# Substitutions in a nanobody against an Acetobacter LprI-like protein

The target is the lysozyme inhibitor LprI-like N-terminal domain-containing protein from Acetobacter.

Target sequence: MDAAGGVDPAMIECGGQELERRNADLNRAYKALSTKVVRGEVLAHLRTSERSWMKFRDDECDLIGAAYGDGSLTKILFQQCLIDATKTRTKTLENYLQQPDFSQP

Starting nanobody, numbered sequentially along the chain: QVQLQESGGGLVQAGGSLRLSCAASGRTSSIKAMGWFRQAPGKEREFVAAVIFNYDLTYYADSVKGRFTISRDNAKNTVFLQMNSLKPEDTAVYYCAGAESTGSIFQVLGYNYWGKGTQVTVSS

Here is the predicted structure of the unmutated complex.
């Protein structure tokens, strides 16, 4: 483990790669859902929901920073929070994709 | 109500270096991340690098890792891209972008504000 009292650069790099992959998953799910939604009012709500969720995620992961201070471990925890929240949101959007009501004209 | 202005582009020999700057002005307190994208002729705009302002977490496209470094002047809302060991395939218009969220910093859709771009040309 990190016995030197600092953040292991390899852990940040691995977390960054994971975050990039999870963001790509989310983007794919969001694009697929946005393409299936033909009614403008539903699409407007989808966009608003996603922006609200992004702000919520930022605020929630900032809670990690406030709780743990400015230590180098906090970078890892903040990054992991982003990863976990993104995975959860992707699952939610994928569940919406399985609902035929979102694609109704 | 955020304006982004890139500078530092130009012509450089392969193997050389350039440093791009991006200054943000206006209502900048809403910006949580800044990034660099590039667009070569006939291609889509692609991610190059980004920094999330919380904890200065930095991210890079695989094609530039080890050669490019993104950094930020904490006091001046200015982000830099140090580009070393430049290759002809790095030739593109480079765009600075600002995001109000850290949600999708790897994709164009994740950014709310865009600069006009600066040309980087790497000759062989």

All structures and outcomes here come from computation, and none has been measured experimentally.

## Round 1: Y59->E

Y59, in the binder's CDR2, packs against target G16 and L19 and hydrogen-bonds to Q79. With glutamate, the design scores below the starting sequence, which remains the parent. The model finds no reliable binding mode, perhaps because a charged side chain poorly replaces a ring lying against a helix.

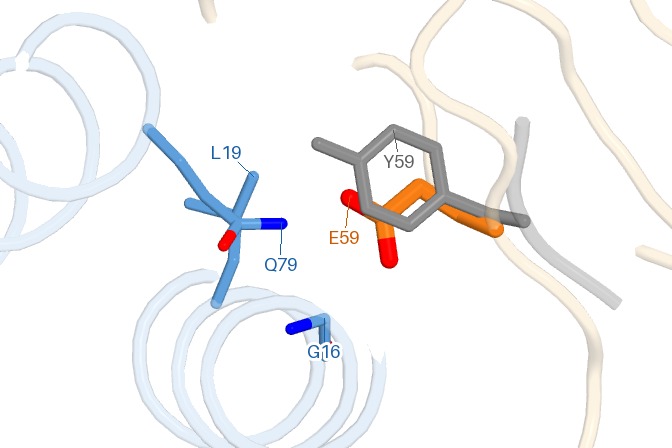
Y59->E beside target G16, L19 and Q79, with the old side chain gray, the new one orange and target residues blue. The close-ups each come from a single predicted structure, whose polar contacts are dashed; some don't hold up in repeat predictions, and the text doesn't count them.

## Round 2: K32->Y and L57->H

Binder K32, in CDR1, sits near the like charge of target K55, while L57, in CDR2, rests on target K75 and F78. The pair of substitutions is predicted to be deleterious and is dropped. The variant's placement is uncertain, and neither change can be blamed separately.

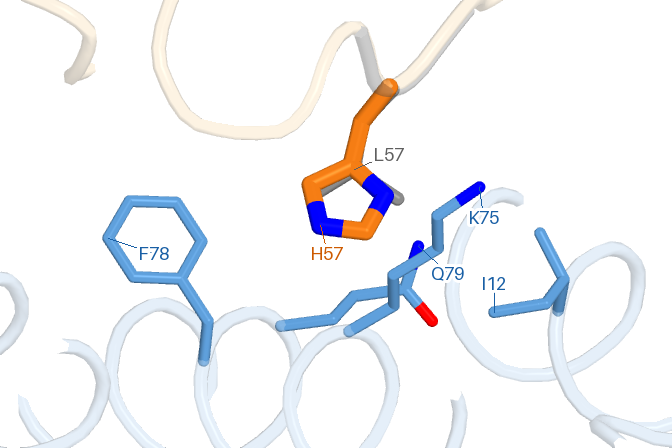
L57->H, overlaid on the earlier pose, with target I12, K75, F78 and Q79.

## Round 3: L57->D and Y59->N

These two CDR2 residues together cover target G16, L19, K75 and F78. By the model, the variant is less likely to bind, so the parent sequence stays. No dependable complex emerges; small polar groups probably offer too little nonpolar surface for this patch.

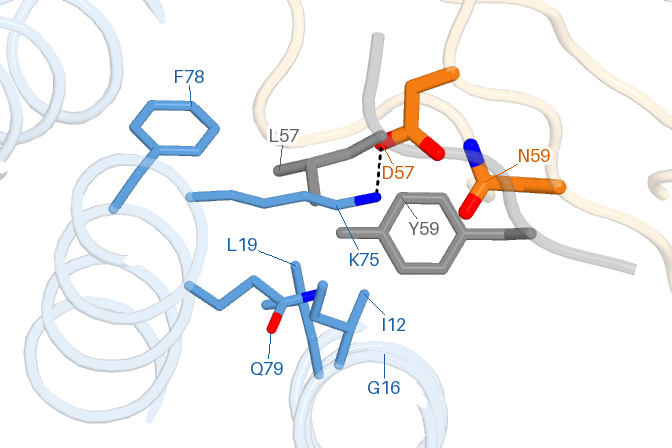
L57->D and Y59->N near target L19, K75, F78 and Q79.

## Round 4: T102->R and S104->H

In the binder's CDR3, T102 hydrogen-bonds to target D58, and S104 only grazes target N23 and R57. The variant scores above the parent sequence and replaces it.

R102 forms salt bridges with target D58 and D62, makes backbone hydrogen bonds to R57 and D58, and lies against F78. H104 packs on target L26, E50 and M54 and hydrogen-bonds to E50. Binder K32 also pairs with target D62. Both charge complementarity and added packing could contribute, and this round does not separate them.

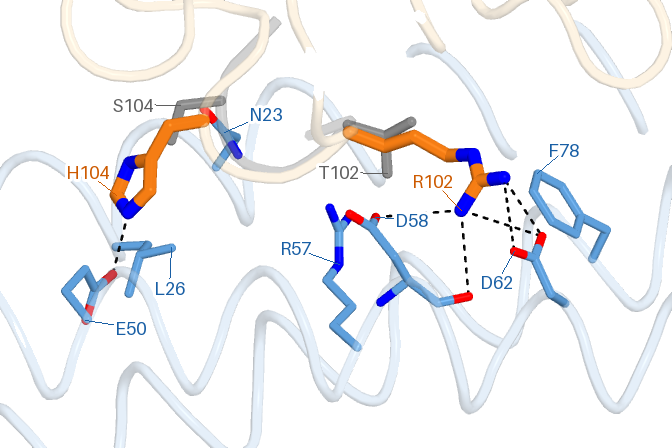
T102->R and S104->H among target L26, E50, D58, D62 and F78.

## Round 5: L57->P and G103->A

Binder L57 contacts target K75 and F78, and G103 brushes target M54, R57 and D58. These substitutions are predicted to weaken binding and are not kept. The model cannot place the variant reliably. Introducing proline and removing glycine both restrict the backbone, so either might distort a binding loop.

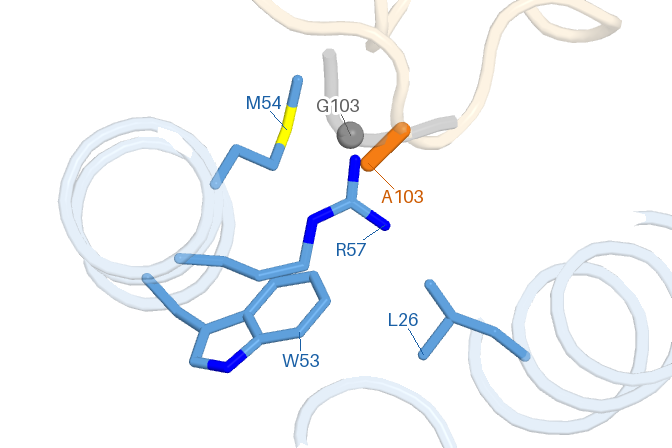
G103->A beside target L26, W53, M54 and R57.

## Round 6: H104->Y

Binder H104 lies against target L26, E50 and M54, with a hydrogen bond to E50. Tyrosine is far superior by the score, and this variant becomes the parent sequence.

Y104 keeps those interactions and extends its packing to target N27 and Y30, although binder L109 loses contact with Y30. The larger ring likely fills the site more fully while its hydroxyl suits the acidic E50.

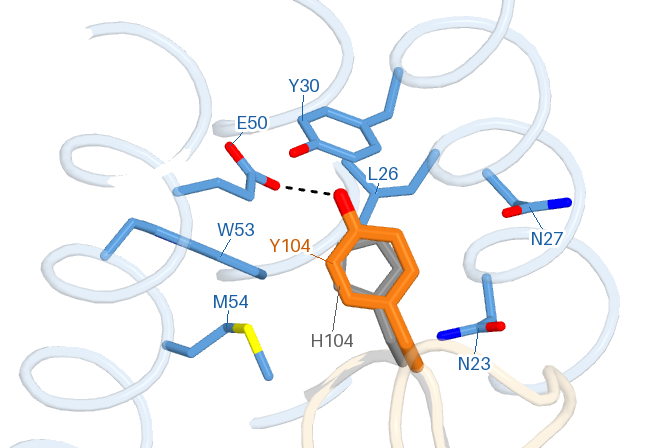
H104->Y with target L26, N27, Y30, E50 and M54.

## Round 7: S101->G and N112->D

Within CDR3, S101 packs on target M54 and hydrogen-bonds to D58, whereas N112 has no persistent target contact. The variant scores below the parent sequence and is set aside. G101 hardly reaches target D58, and D112 makes no lasting contact. Losing the serine's interactions may matter, but so may the added negative charge.

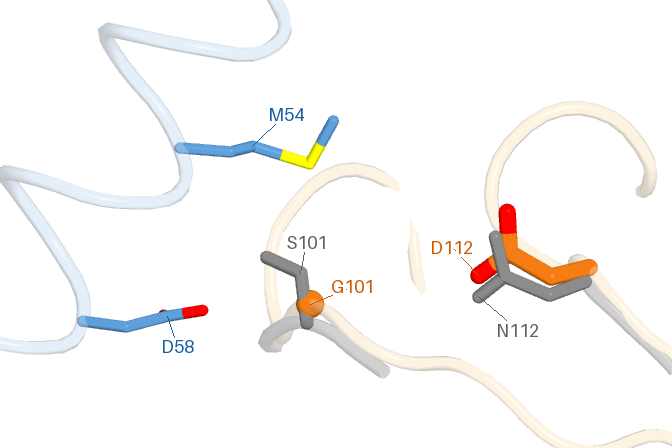
S101->G and N112->D, with target M54 and D58.

## Round 8: E100->R and Y104->S

Binder E100 only skims target D58, while Y104 occupies the site around target L26, Y30, E50 and M54. Together the substitutions are predicted to be strongly deleterious, and the parent sequence is retained.

R100 gains nothing, S104 scarcely meets target N23 and R57, and binder K32 loses its salt bridge to target D62. The vacated tyrosine site is a plausible cause, though the arginine's effect is not isolated.

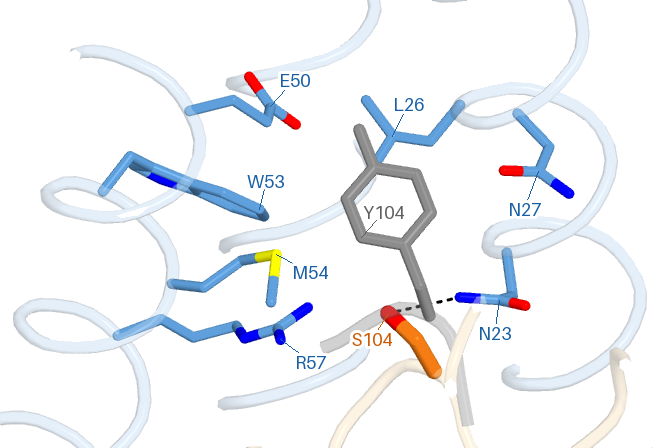
Y104->S near target N23, L26, E50, M54 and R57.

## Round 9: A99->S

A99, in the binder's CDR3, makes no steady contact with the target. Serine is inferior by the score and is discarded. It makes no steady contact either, so the contacts do not explain the result.

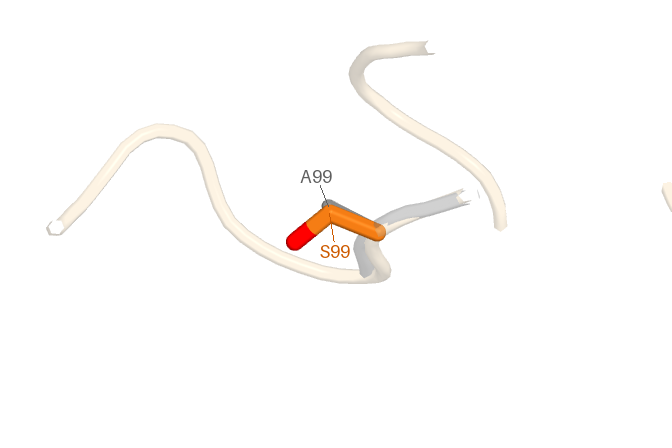
A99->S, with no target residue close enough to draw.

## Round 10: K32->N

Binder K32 now packs against target D58 and forms a salt bridge with D62. Asparagine is predicted to weaken binding, so lysine stays. N32 no longer engages the target, and binder Y104 loses contact with target Y30. A short, neutral side chain apparently cannot replace lysine at this acidic patch.

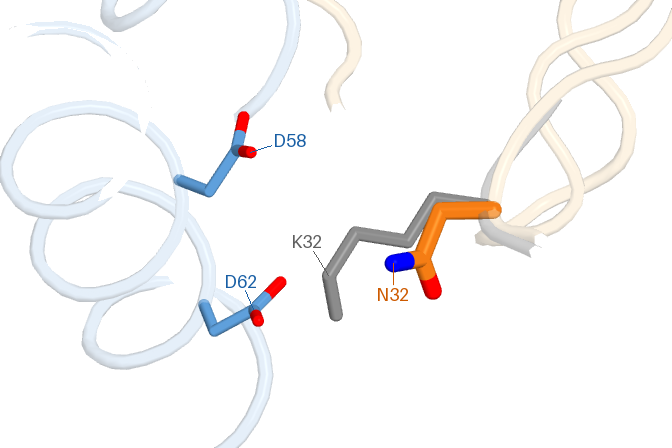
K32->N beside target D58 and D62.

## Round 11: S101->K and G103->D

Binder S101 contacts target M54 and D58, and G103 lightly touches the same stretch of helix. The model rates this variant much less likely to bind, and it is rejected. No credible pose is found. Crowding is possible, as is repulsion between the new aspartate and target D58.

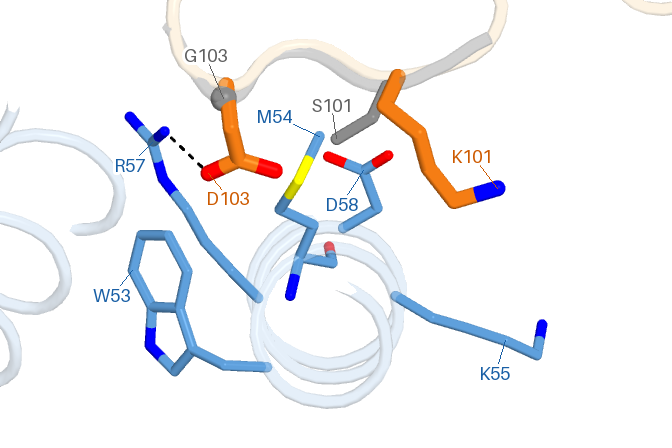
S101->K and G103->D near target M54, K55, R57 and D58.

## Round 12: F106->N

F106, in the binder's CDR3, rests on target L19, E20 and N23. Asparagine scores far below the parent sequence, which is unchanged. The binding mode becomes uncertain, suggesting that the ring's broad contact helps seat the loop.

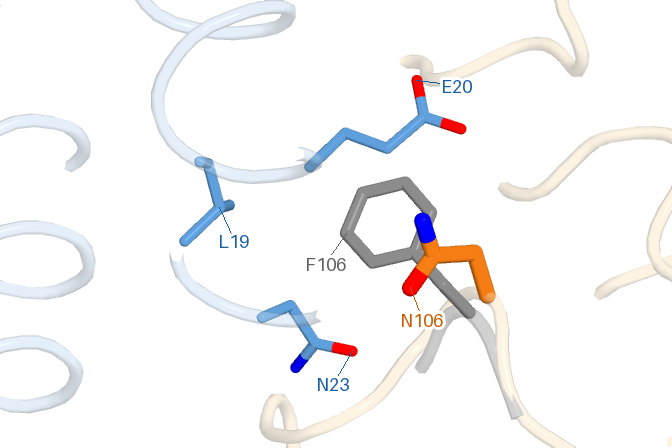
F106->N, overlaid on the earlier pose, with target L19, E20 and N23.

## Round 13: Y104->F

This substitution removes only the hydroxyl of binder Y104, the residue that hydrogen-bonds to target E50 and packs from L26 to M54. It is predicted to weaken binding greatly and is not adopted. F104 still touches target L26, N27 and M54 but loses Y30 and E50. The hydroxyl probably both bonds to the target and positions the ring.

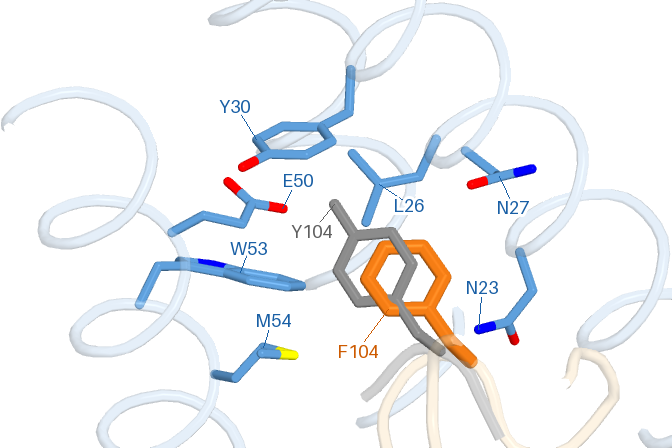
Y104->F among target L26, N27, Y30, E50 and M54.

## Round 14: I52->V and R102->W

Binder I52, in CDR2, has only marginal contact with target F78 and L82, while R102 pairs with target D58 and D62. The variant is inferior by the score, leaving the parent sequence in place.

V52 packs on target F78, and W102 covers D58, D62, F78 and L82. Binder K32 switches its salt bridge from target D62 to D58. The added packing may not repay the loss of arginine's salt bridges, although valine's share is unknown.

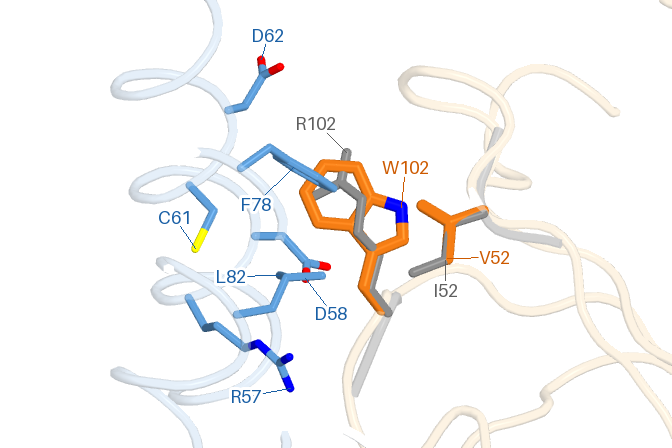
I52->V and R102->W near target D58, D62, F78 and L82.

## Round 15: Y104->R

Binder Y104 spans target L26, N27, Y30, E50 and M54. Arginine scores far below it, and tyrosine is kept. R104 hydrogen-bonds to target N27 but loses the packing and forms no salt bridge with E50. A nearby opposite charge seems insufficient when the side chain does not fit the site.

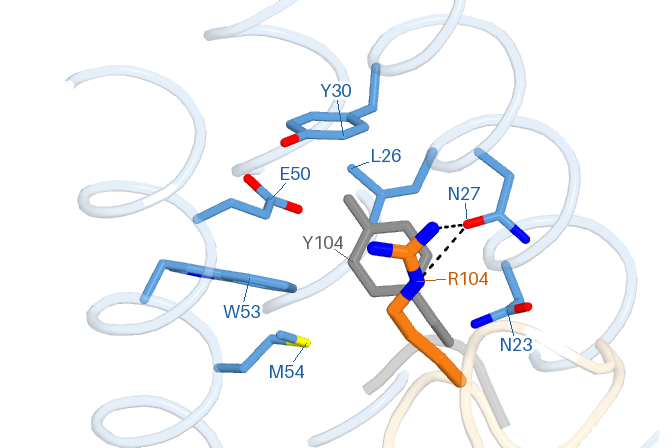
Y104->R with target L26, N27, Y30, E50 and M54.

## Round 16: Y55->K and S101->D

Binder Y55, in CDR2, packs on target T74, K75 and F78, and S101 hydrogen-bonds to target D58. The combination is predicted to be highly deleterious and is abandoned. K55 of the binder retains only target F78, while D101 still touches M54 but faces the like charge of D58. Lost packing and repulsion could both be responsible.

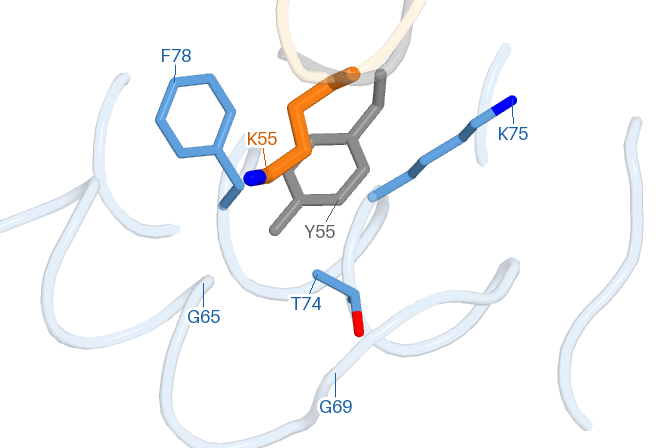
Y55->K beside target T74, K75 and F78.

## Round 17: G103->Y and Y104->F

Binder G103 makes only glancing contact with target M54, R57 and D58, next to Y104 and its hydrogen bond to target E50. By the model, the variant is less likely to bind, and the parent sequence stands.

Y103 packs on target W53, M54, R57, D58, L82 and A85. F104 keeps the tyrosine's packing but lacks its bond to E50. The setback is smaller than with Y104->F alone, so a ring at 103 may partly compensate.

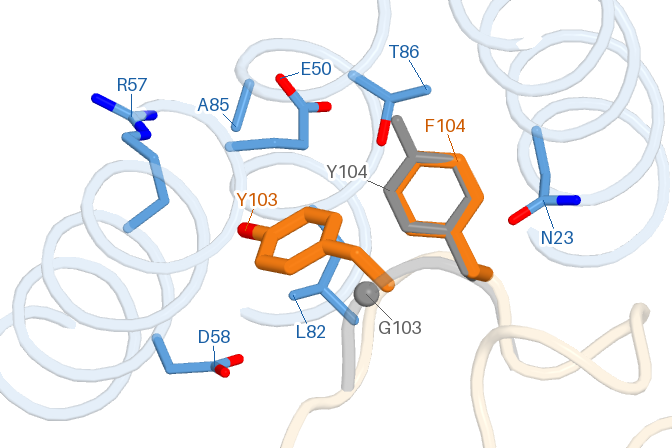
G103->Y and Y104->F near target N23, E50, R57, D58, L82 and A85.

## Round 18: F106->H

Binder F106 packs against target L19, E20 and N23. Histidine scores below the parent sequence and is not carried forward. H106 keeps these contacts and hydrogen-bonds to target N23, while binder Q107 loses its own bond to N23. As the penalty is milder than with asparagine, a ring appears useful here, preferably a nonpolar one.

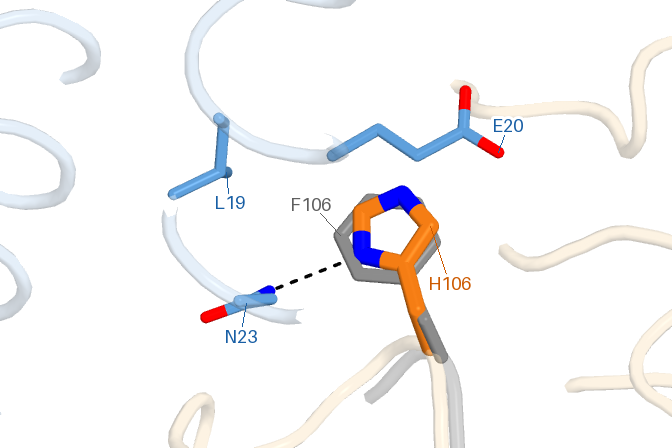
F106->H against target L19, E20 and N23.

## Round 19: S101->G and Y104->S

Binder S101 contacts target M54 and D58, and Y104 fills the site bordered by target L26, Y30 and E50. The pair is predicted to be beneficial, and the variant becomes the parent sequence.

The pose shifts. G101 only grazes target D58, but S104 now packs on M54 and hydrogen-bonds to R57, D58 and the M54 backbone. Binder I52, Y55 and Y59 gain interactions with target F78, K75 and E20, respectively, while K32 leaves the acidic patch.

Each substitution appeared earlier in a lower-scoring pair, in rounds 7 and 8. Glycine's flexibility may let the loop settle so that serine takes over a role near target D58, though neither change was tested alone.

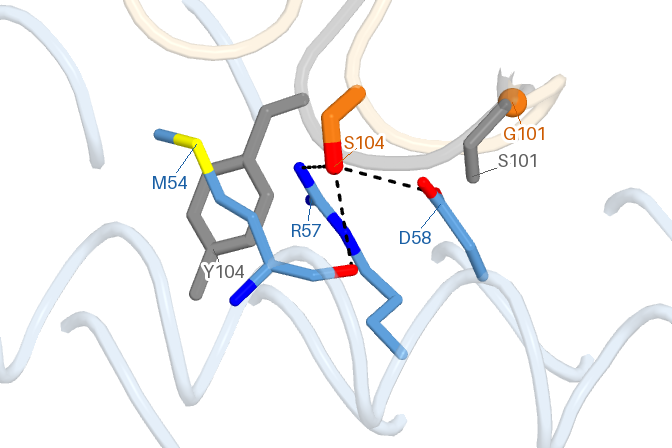
S101->G and Y104->S with target M54, R57 and D58, the earlier binder overlaid on the new pose.

## The resulting design

The round 19 variant is the best overall, scoring far above the start with a confidently modelled interface. Because position 104 has returned to serine, it differs only by S101->G and T102->R.

Final sequence: QVQLQESGGGLVQAGGSLRLSCAASGRTSSIKAMGWFRQAPGKEREFVAAVIFNYDLTYYADSVKGRFTISRDNAKNTVFLQMNSLKPEDTAVYYCAGAEGRGSIFQVLGYNYWGKGTQVTVSS

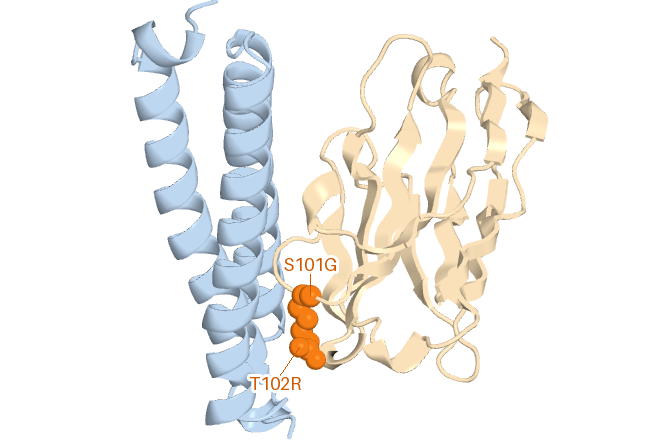
The whole final complex, with the target pale blue, the binder pale orange and side chains that differ from the start as orange spheres.

## What this target wants from a binder

The predictions favor aromatic and nonpolar side chains against the target's helices: binder I52, Y55 and L57 around target K75, F78 and Q79, and Y59 and F106 around target L19 and E20. They also favor arginine at 102, which pairs with target D62 and rests on F78. In the final pose, binder Q107 hydrogen-bonds to target N23, N27 and R57, and L109 covers target Y30, E50, R51 and M54.

The preference at binder position 104 depends on the loop. With S101, tyrosine scores best, reaching target E50, and lysine at 32 is favored near target D62. With G101, the model favors a shifted pose in which S104 and the G103 backbone bond to target R57 and D58.

The predictions argue against charged or small polar replacements for the packing residues, against acidic side chains near target D58, and against phenylalanine or arginine in place of Y104.